# Exploring a minibinder for para-aminobenzoate synthase

The target is bacterial para-aminobenzoate synthase glutamine amidotransferase component II.

Target sequence: MPLLGVCLGHQAIAQVFGATIVRAAKVMHGKTSPISHDGRGVFQGLNNPLTVTRYHSLVIDPDTLPDCFTVTARSESGEIMAIRHREWDLEGVQFHPESILSEQGHQLLANFLNR

Starting binder sequence: MSEEDFERMMEELRRRFPEEYERHERKVRFIARYFRGRGYSPRERRRRIRRALLFMGIINPRFIEYYIRELERALDQ

Predicted complex (target, then binder):
């Protein structure tokens, strides 16, 4: 299952499985923020918190995320920043690892590609 | 569509929709930098490039094949 536009791909994955997408409390347009994460999957061995670049006005409504997904990263305000399917090799991230302002983008990519 | 026609379409996309084109280019450059100097076989590298493109949200098959060729050209010199 592909990720679509990193940010939008994360939201699209959630929607396919029945989640609702809602407005974020704070619109992010090219700003960095720290995220906390579970240290697993794409986050293995990365700084925690991790500084990432965000470009979004929409987020997953956490009350609607299906049970087949685990939340794997959150913003300081508690917004879902990453999800992982419990059984399938499928993850989504809300942030942009390809941005030069994001920490450890190549290590995150390596974690995905090496499994 | 011929290879030449697709290339013309990509140039027109760059002209008419520069932000969309640049978002794709940032992702492609990010992937190229990751693979530069890594010692994968050509077949394994191609497989990993495809997965990286999909992870980054480039899912249209024509764009995927276009960017695989561009990346292989850049990486193989």
């Amino acid at each position: 299952m592909p990720l679509l536009g990193v940010c939008l791909g994360h939201q699209a994955i959630a929607q396919v499985f029945g989640a609702t997408i809602v407005r974020a409390a704070k619109v992010m347009h090219g700003k960095t923020s720290p995220i906390s994460h579970d240290g697993r999957g794409v986050f293995q061995g990365l700084n925690n918190p991790l500084t990432v670049t965000r470009y979004h006005s929409l987020v997953i409504d956490p009350d609607t995320l299906p049970d087949c997904f685990t939340v794997t990263a959150r913003s300081e305000s508690g917004e879902i920043m990453a999800i992982r399917h419990r059984e399938w090799d499928l993850e989504g991230v809300q942030f942009h690892p390809e941005s030069i302002l994001s920490e450890q983008g190549h290590q995150l990519l390596a974690n995905f590609l090496n499994r | 569509m011929s290879e030449e026609d697709f290339e013309r379409m990509m140039e027109e996309l760059r002209r008419r929709f520069p932000e969309e084109y640049e978002r794709h280019e940032r992702k492609v450059r990010f992937i190229a930098r990751y693979f530069r100097g890594r010692g994968y076989s050509p077949r394994e590298r191609r497989r990993r490039i495809r997965r990286a493109l999909l992870f980054m949200g480039i899912i249209n098959p024509r764009f995927i094949e276009y960017y695989i060729r561009e990346l292989e050209r850049a990486l193989d010199q």

All structures and binding effects here come from computation, not experiment.

## Round 1

Q: What do the binder replacements F30L, R51L and I58Y do? F30 lies against target P97, E98, G105, H106 and L109. R51 hydrogen-bonds to the target backbone at F112, L113 and R115, while I58 makes no lasting contact.

A: The variant is a far poorer predicted binder and cannot be placed reliably on the target. Losing the aromatic ring, the arginine's hydrogen bonds or both may be responsible.

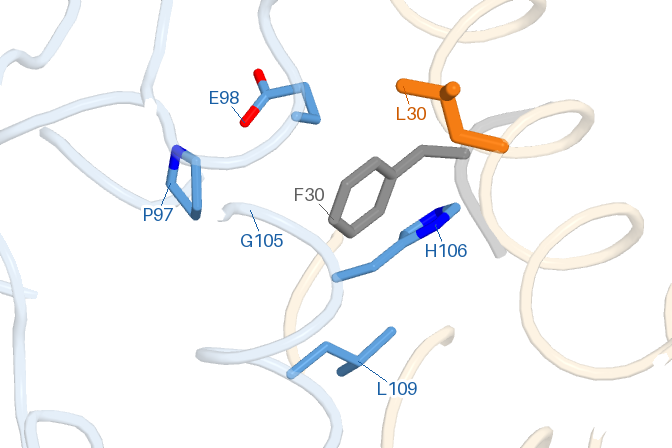
F30L overlaid on the earlier pose near target P97, E98, H106 and L109, with the old side chain gray, the new orange and target residues blue. Dashes in these pictures mark polar contacts in a single prediction; the text goes by what most predictions agree on, which may be fewer bonds.

## Round 2

Q: What if F30R and R51L alter those same contact sites, alongside I59E in a loop off the interface?

A: Predicted binding is poorer, with no trustworthy pose. Arginine plausibly brings an unwelcome charge beside target P97 and L109, though the other replacements could contribute.

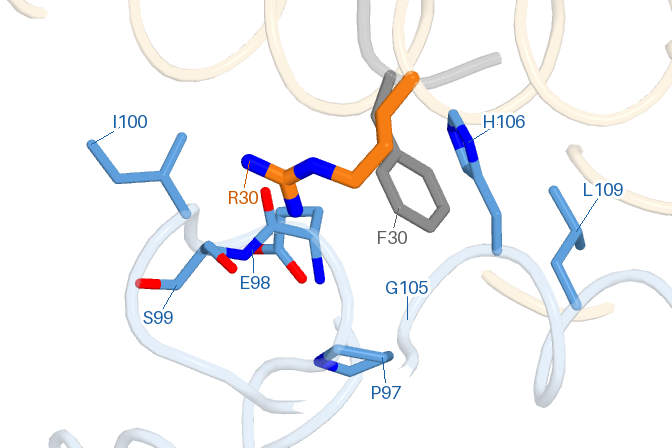
F30R overlaid on the earlier pose near target P97, E98, H106 and L109.

## Round 3

Q: How do F55I and M56L fare in helix 3? F55 meets target L108, L109 and F112, and M56 rests against target E98.

A: This better predicted binder becomes the current lead. I55 touches target L4 and F112, L56 stays against target E98, and binder A52 leaves target L113. Both replacements remain hydrophobic, and either could supply the gain.

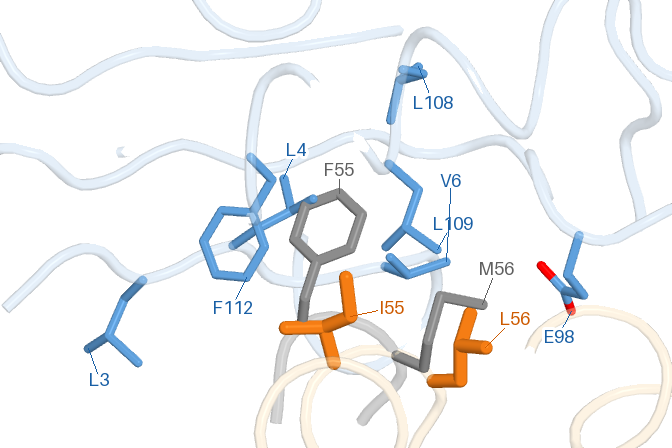
F55I and M56L with target L4, E98, L109 and F112.

## Round 4

Q: What about R33E, Y34F and G39R? In helix 2, R33 grazes target H106, and Y34 covers target H106, L109, A110 and L113. Loop residue G39 has no regular partner.

A: Predicted binding is better, so all three carry forward. The contacts are unchanged and leave the gain unexplained, although F34 covers the same patch without tyrosine's hydroxyl.

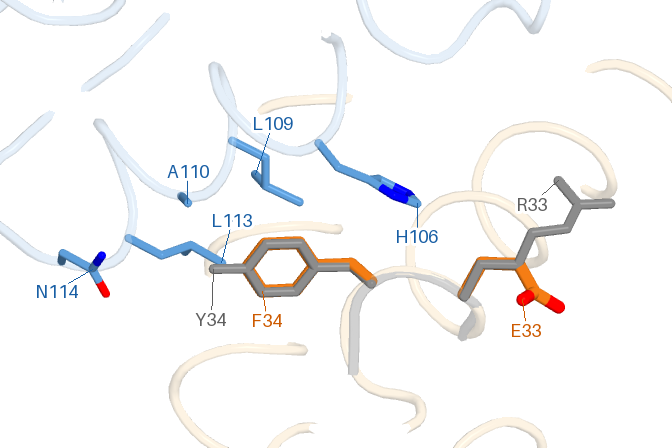
Y34F and R33E beside target H106, L109, A110 and L113.

## Round 5

Q: What follows from M9L, E33Q, F34Y and I55F? M9 is off the interface, E33 skims target H106, F34 lies along that same target helix, and I55 touches target L4 and F112.

A: The result is a far better predicted binder and takes over as the current lead. F55 reaches target L4, V6, P97, L109 and F112, and binder R51 gains a hydrogen bond to the target's F112 backbone. The larger ring may fill this hydrophobic pocket better, but its effect is not isolated.

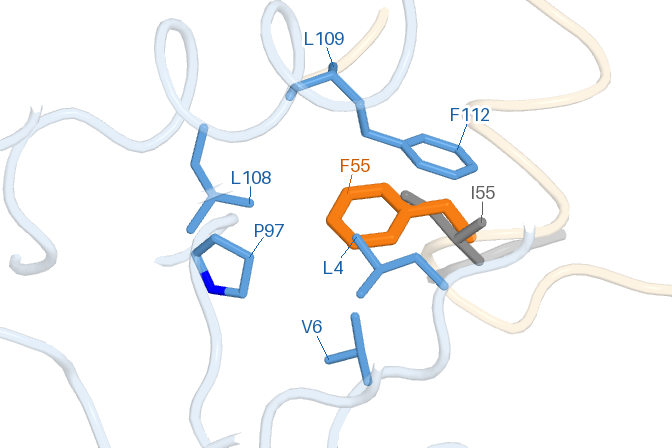
I55F among target L4, V6, P97, L109 and F112.

## Round 6

Q: How does the binder respond to Q33E, Y34F, R48K and I59T? Q33 and Y34 face the helix around target H106, R48 touches target L113 and hydrogen-bonds to target N114, and I59 lacks a partner.

A: It becomes a far poorer predicted binder. K48 bonds to the backbone of target L113 instead of to N114, while the other positions keep their contacts. So small a shift hardly explains the drop; I59T might disturb the binder's own fold.

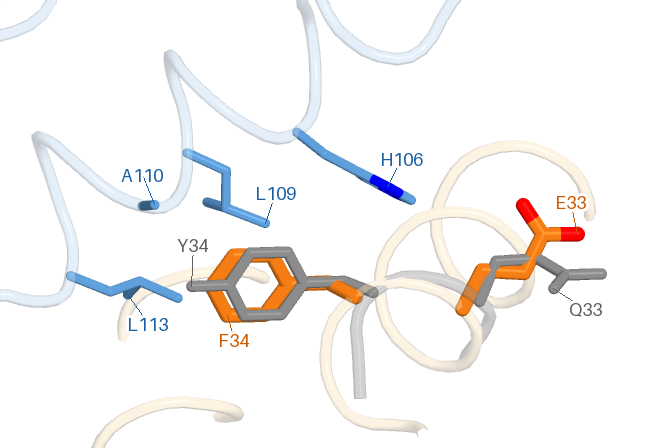
Y34F and Q33E near target H106, L109, A110 and L113.

## Round 7

Q: Do F17H, in a loop, and Y66F, in helix 4, matter when neither old residue consistently touches the target?

A: Together they give a poorer predicted binder. Neither new residue engages the target, but binder R48 stops leaning on target L113, suggesting an indirect effect through the fold.

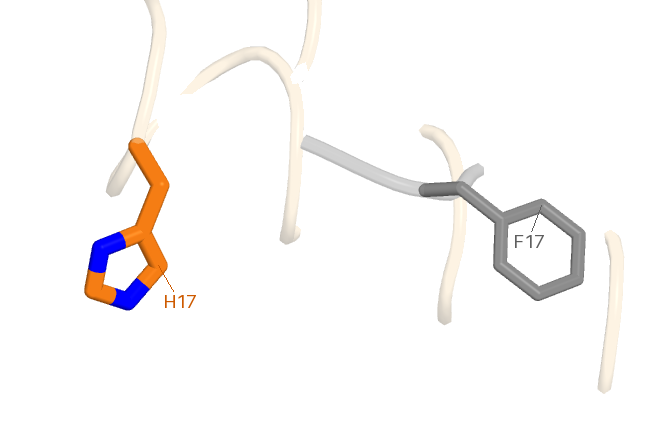
F17H, with the old binder overlaid on the new pose and no target residue close enough to draw.

## Round 8

Q: What happens with only Y34F and R48K, changing the ring on the target helix and the arginine beside target L113 and N114?

A: Predicted binding is about the same, and the current lead stays. F34 keeps the ring's contacts, while K48 hydrogen-bonds to target N114 and the L113 backbone. This points to Q33E or I59T, at least in combination, for the drop in round 6.

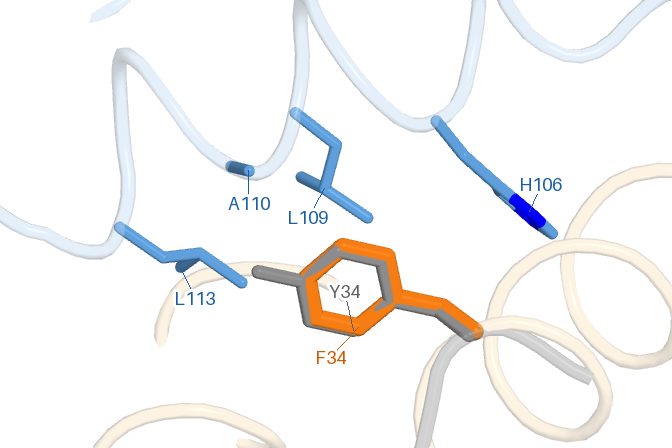
Y34F against target H106, L109, A110 and L113.

## Round 9

Q: And if R48K, beside target L113 and N114, comes with E3D and Q33E? E3 sits outside the interface in helix 1, and Q33 brushes target H106.

A: This is a better predicted binder and becomes the current lead. K48 bonds as in round 8, D3 and E33 add no contacts, and binder Y40 gains a hydrogen bond to target N114. That polar network may help. Since Q33E is tolerated here, I59T looks the likelier cause in round 6.

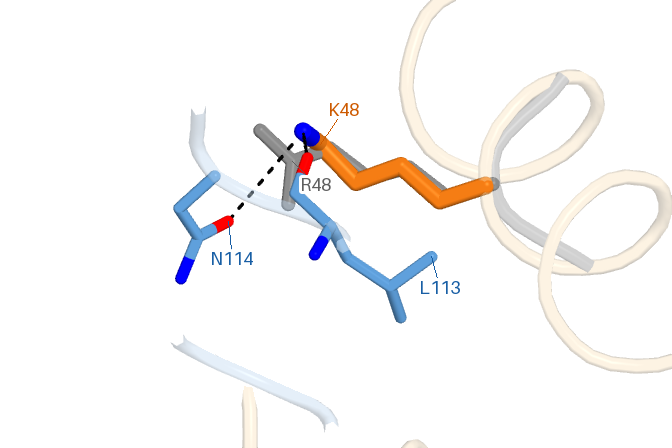
R48K with target L113 and N114.

## Round 10

Q: What comes of F30K, Y40T and R51F? F30 sits between target P97 and L109, Y40 bonds to target N114, and R51 bonds to the backbone of target F112 and L113.

A: The variant is a far poorer predicted binder, with no dependable placement. It probably suffers from putting charge on a largely nonpolar patch while removing hydrogen-bond donors elsewhere.

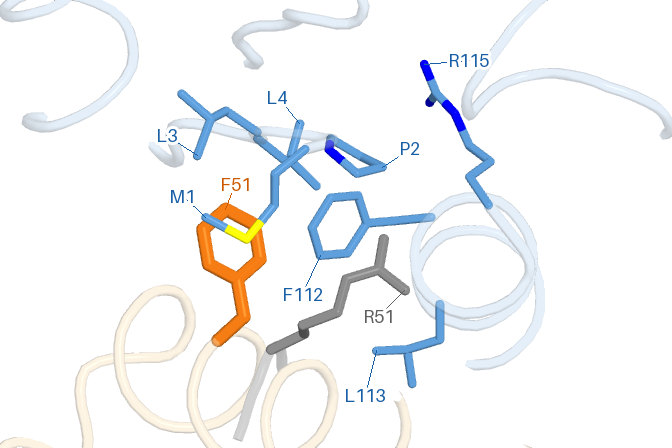
R51F near target P2, F112, L113 and R115.

## Round 11

Q: How do K48Q and F55M compare? K48 bonds to target L113 and N114, and F55 occupies the pocket around target L4, V6 and F112.

A: Predicted binding is essentially level, so neither is kept. Q48 retains the bond to target L113 but not N114. M55 holds the pocket contacts except target P97, and binder L56 reaches target V6. Flexible, hydrophobic methionine seems a workable substitute for the ring.

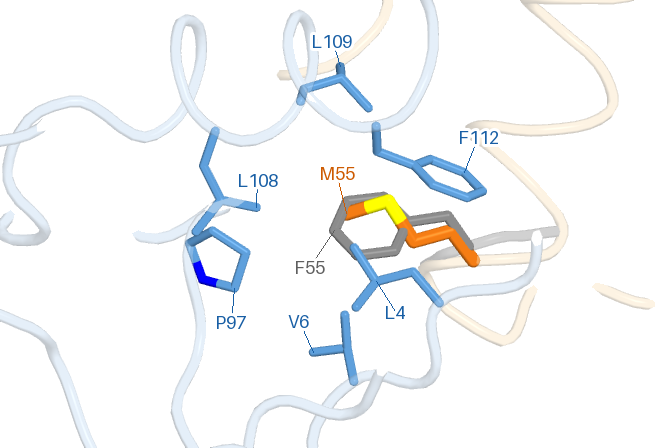
F55M among target L4, V6, P97, L109 and F112.

## Round 12

Q: What do R23K, F30R, Y34F and K48R do together? R23 has no stable partner, F30 and Y34 share target H106 and L109, and K48 bonds to target L113 and N114.

A: Predicted binding is far poorer, and the pose is uncertain. F30R is the main suspect, since the other replacements are conservative and it also appears in round 2.

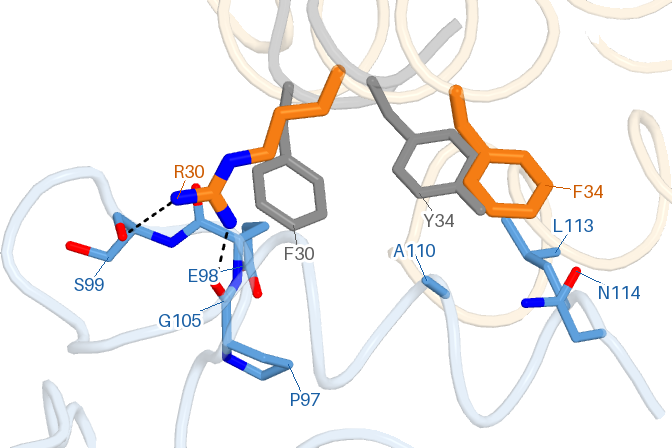
F30R and Y34F near target P97, E98, A110 and L113.

## Round 13

Q: What is the effect of Y40Q and R51Y? Y40 bonds to target N114, while R51 touches target P2 and bonds to the target backbone at F112 and L113.

A: They make a poorer predicted binder. Q40 disengages, Y51 only skims target M1, F112 and L113, and binder K48 loses its backbone hydrogen bond. With binder F30 intact, this suggests the polar network matters in itself.

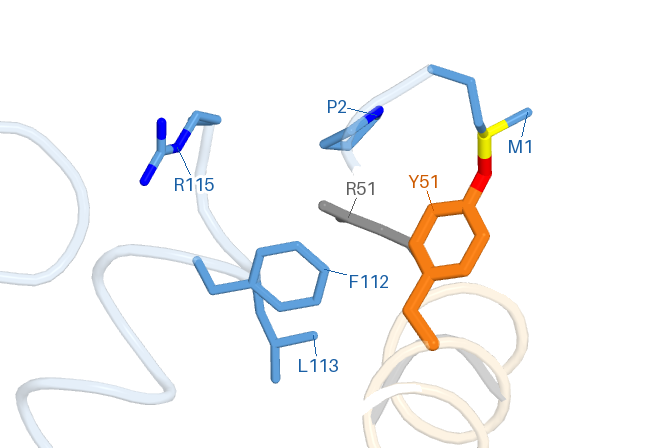
R51Y beside target M1, P2, F112 and L113.

## Round 14

Q: Where do R26K, Y34F and L56H take the design? R26 touches target E98 and I100 and bonds to the E98 backbone. Y34 lines the target helix, and L56 meets target E98.

A: Predicted binding is poorer. K26 bonds to target Y55 instead, while F34 and H56 preserve their positions' contacts. Losing the arginine's hold on the target loop is a plausible cause, as is histidine's polarity.

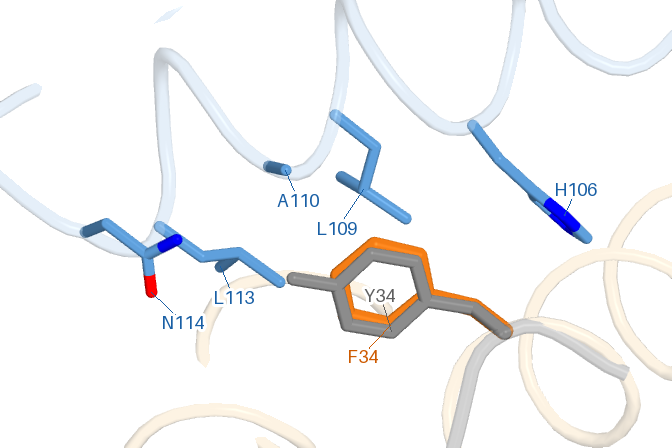
Y34F alongside target H106, L109, A110 and L113.

## Round 15

Q: What if K27R and A52V enlarge two side chains? K27 rests on target E98, and A52 on target L109 and L113.

A: A far poorer predicted binder results. R27 forms a salt bridge with target E98, but binder R26 loses that partner. V52 keeps alanine's contacts, yet binder R51 no longer nestles against target F112. Valine may crowd a tight spot, or R27 may displace R26.

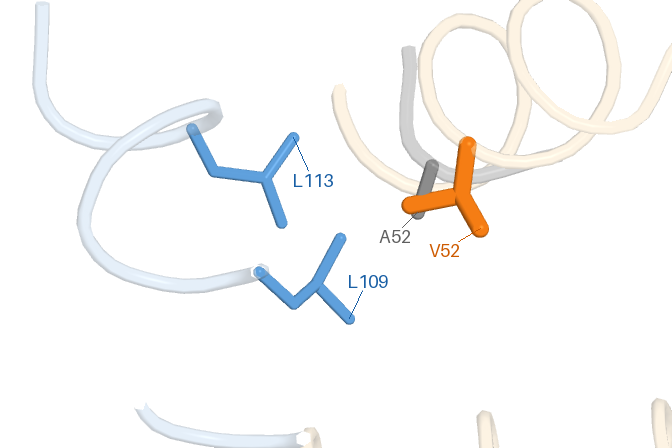
A52V facing target L109 and L113.

## Round 16

Q: How do E33H and R38I behave at the rim? Both old residues lightly touch target H106, and R38 also grazes target A110.

A: The pair yields a poorer predicted binder. H33 remains marginal and I38 loses contact. Binder R26 and K48 lose hydrogen bonds to target E98 and N114, respectively, so the cost may be indirect.

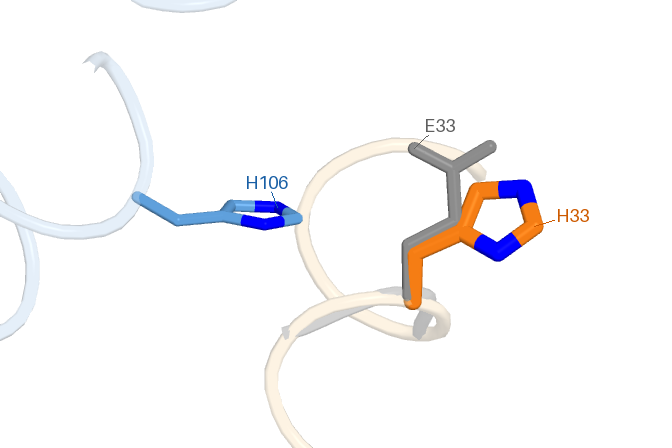
E33H next to target H106.

## Round 17

Q: What about L9A, Y34F and P61R? Y34 lines the target helix and makes a backbone hydrogen bond with target H106. L9 and P61, in helices 1 and 4, lie off the interface.

A: This variant is a far poorer predicted binder. F34 still covers the helix but loses that bond, and binder R26 and K27 release target E98, although binder F55 gains target L108. A9 and R61 stay off the target and may unsettle the fold.

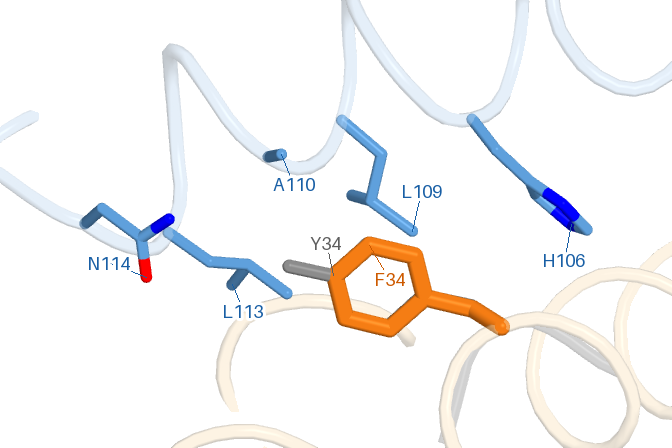
Y34F with target H106, L109, A110 and L113.

## Round 18

Q: What do F30V, K48R and R51D bring? F30 spans the patch from target P97 to L109, while K48 and R51 both bond to the backbone of target L113.

A: Predicted binding is far poorer, and no reliable pose emerges. Valine probably cannot cover the ring's footprint, and aspartate's side chain cannot donate hydrogen bonds to backbone carbonyls.

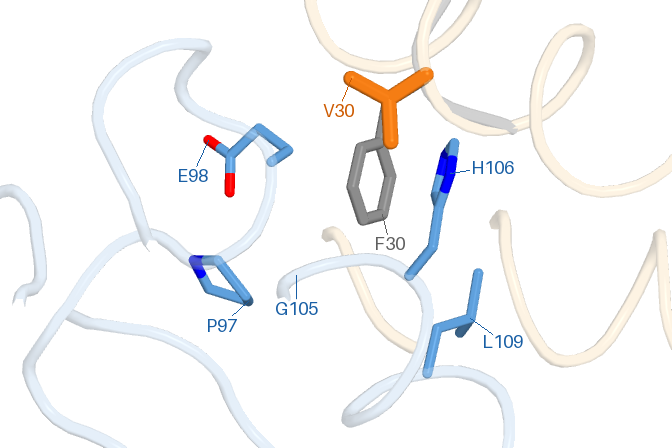
F30V overlaid on the earlier pose near target P97, E98, H106 and L109.

## What the predictions favor

The round 9 design ranks best and is a far better predicted binder than the start. It carries E3D, M9L, R33E, G39R, R48K and M56L.

Final sequence: MSDEDFERLMEELRRRFPEEYERHERKVRFIAEYFRGRRYSPRERRRKIRRALLFLGIINPRFIEYYIRELERALDQ

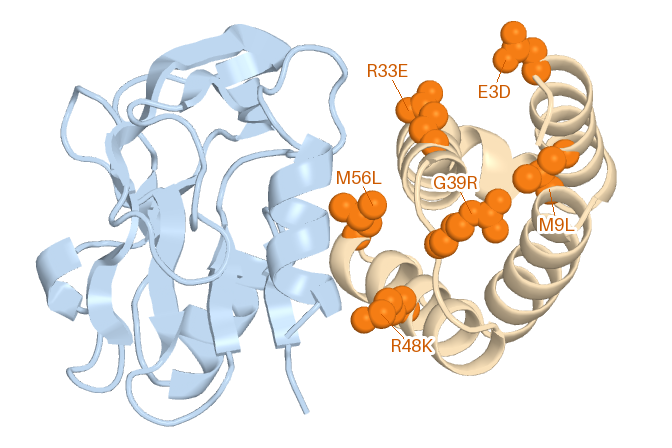
The final complex, with the target pale blue, the binder pale orange and side chains that differ from the start as orange spheres.

The predictions favor a hydrophobic center on the binder: phenylalanine at 30 against target P97 and L109, tyrosine or phenylalanine at 34 along the target helix, and phenylalanine, or perhaps methionine, at 55 near target L4, V6 and F112. A small A52 and a nonpolar L56 accompany them.

Around that center, they favor hydrogen-bond donors. Binder R51, K48 and Y40 hold the helix end at target F112 to N114, with some latitude at 48, while R26 holds the backbone of target E98.

They argue against replacing binder F30 or R51, combining K27R with A52V, or assuming that noncontact residues such as L9 and I59 are free to change. Because replacements always come in groups here, each single-position preference remains an inference.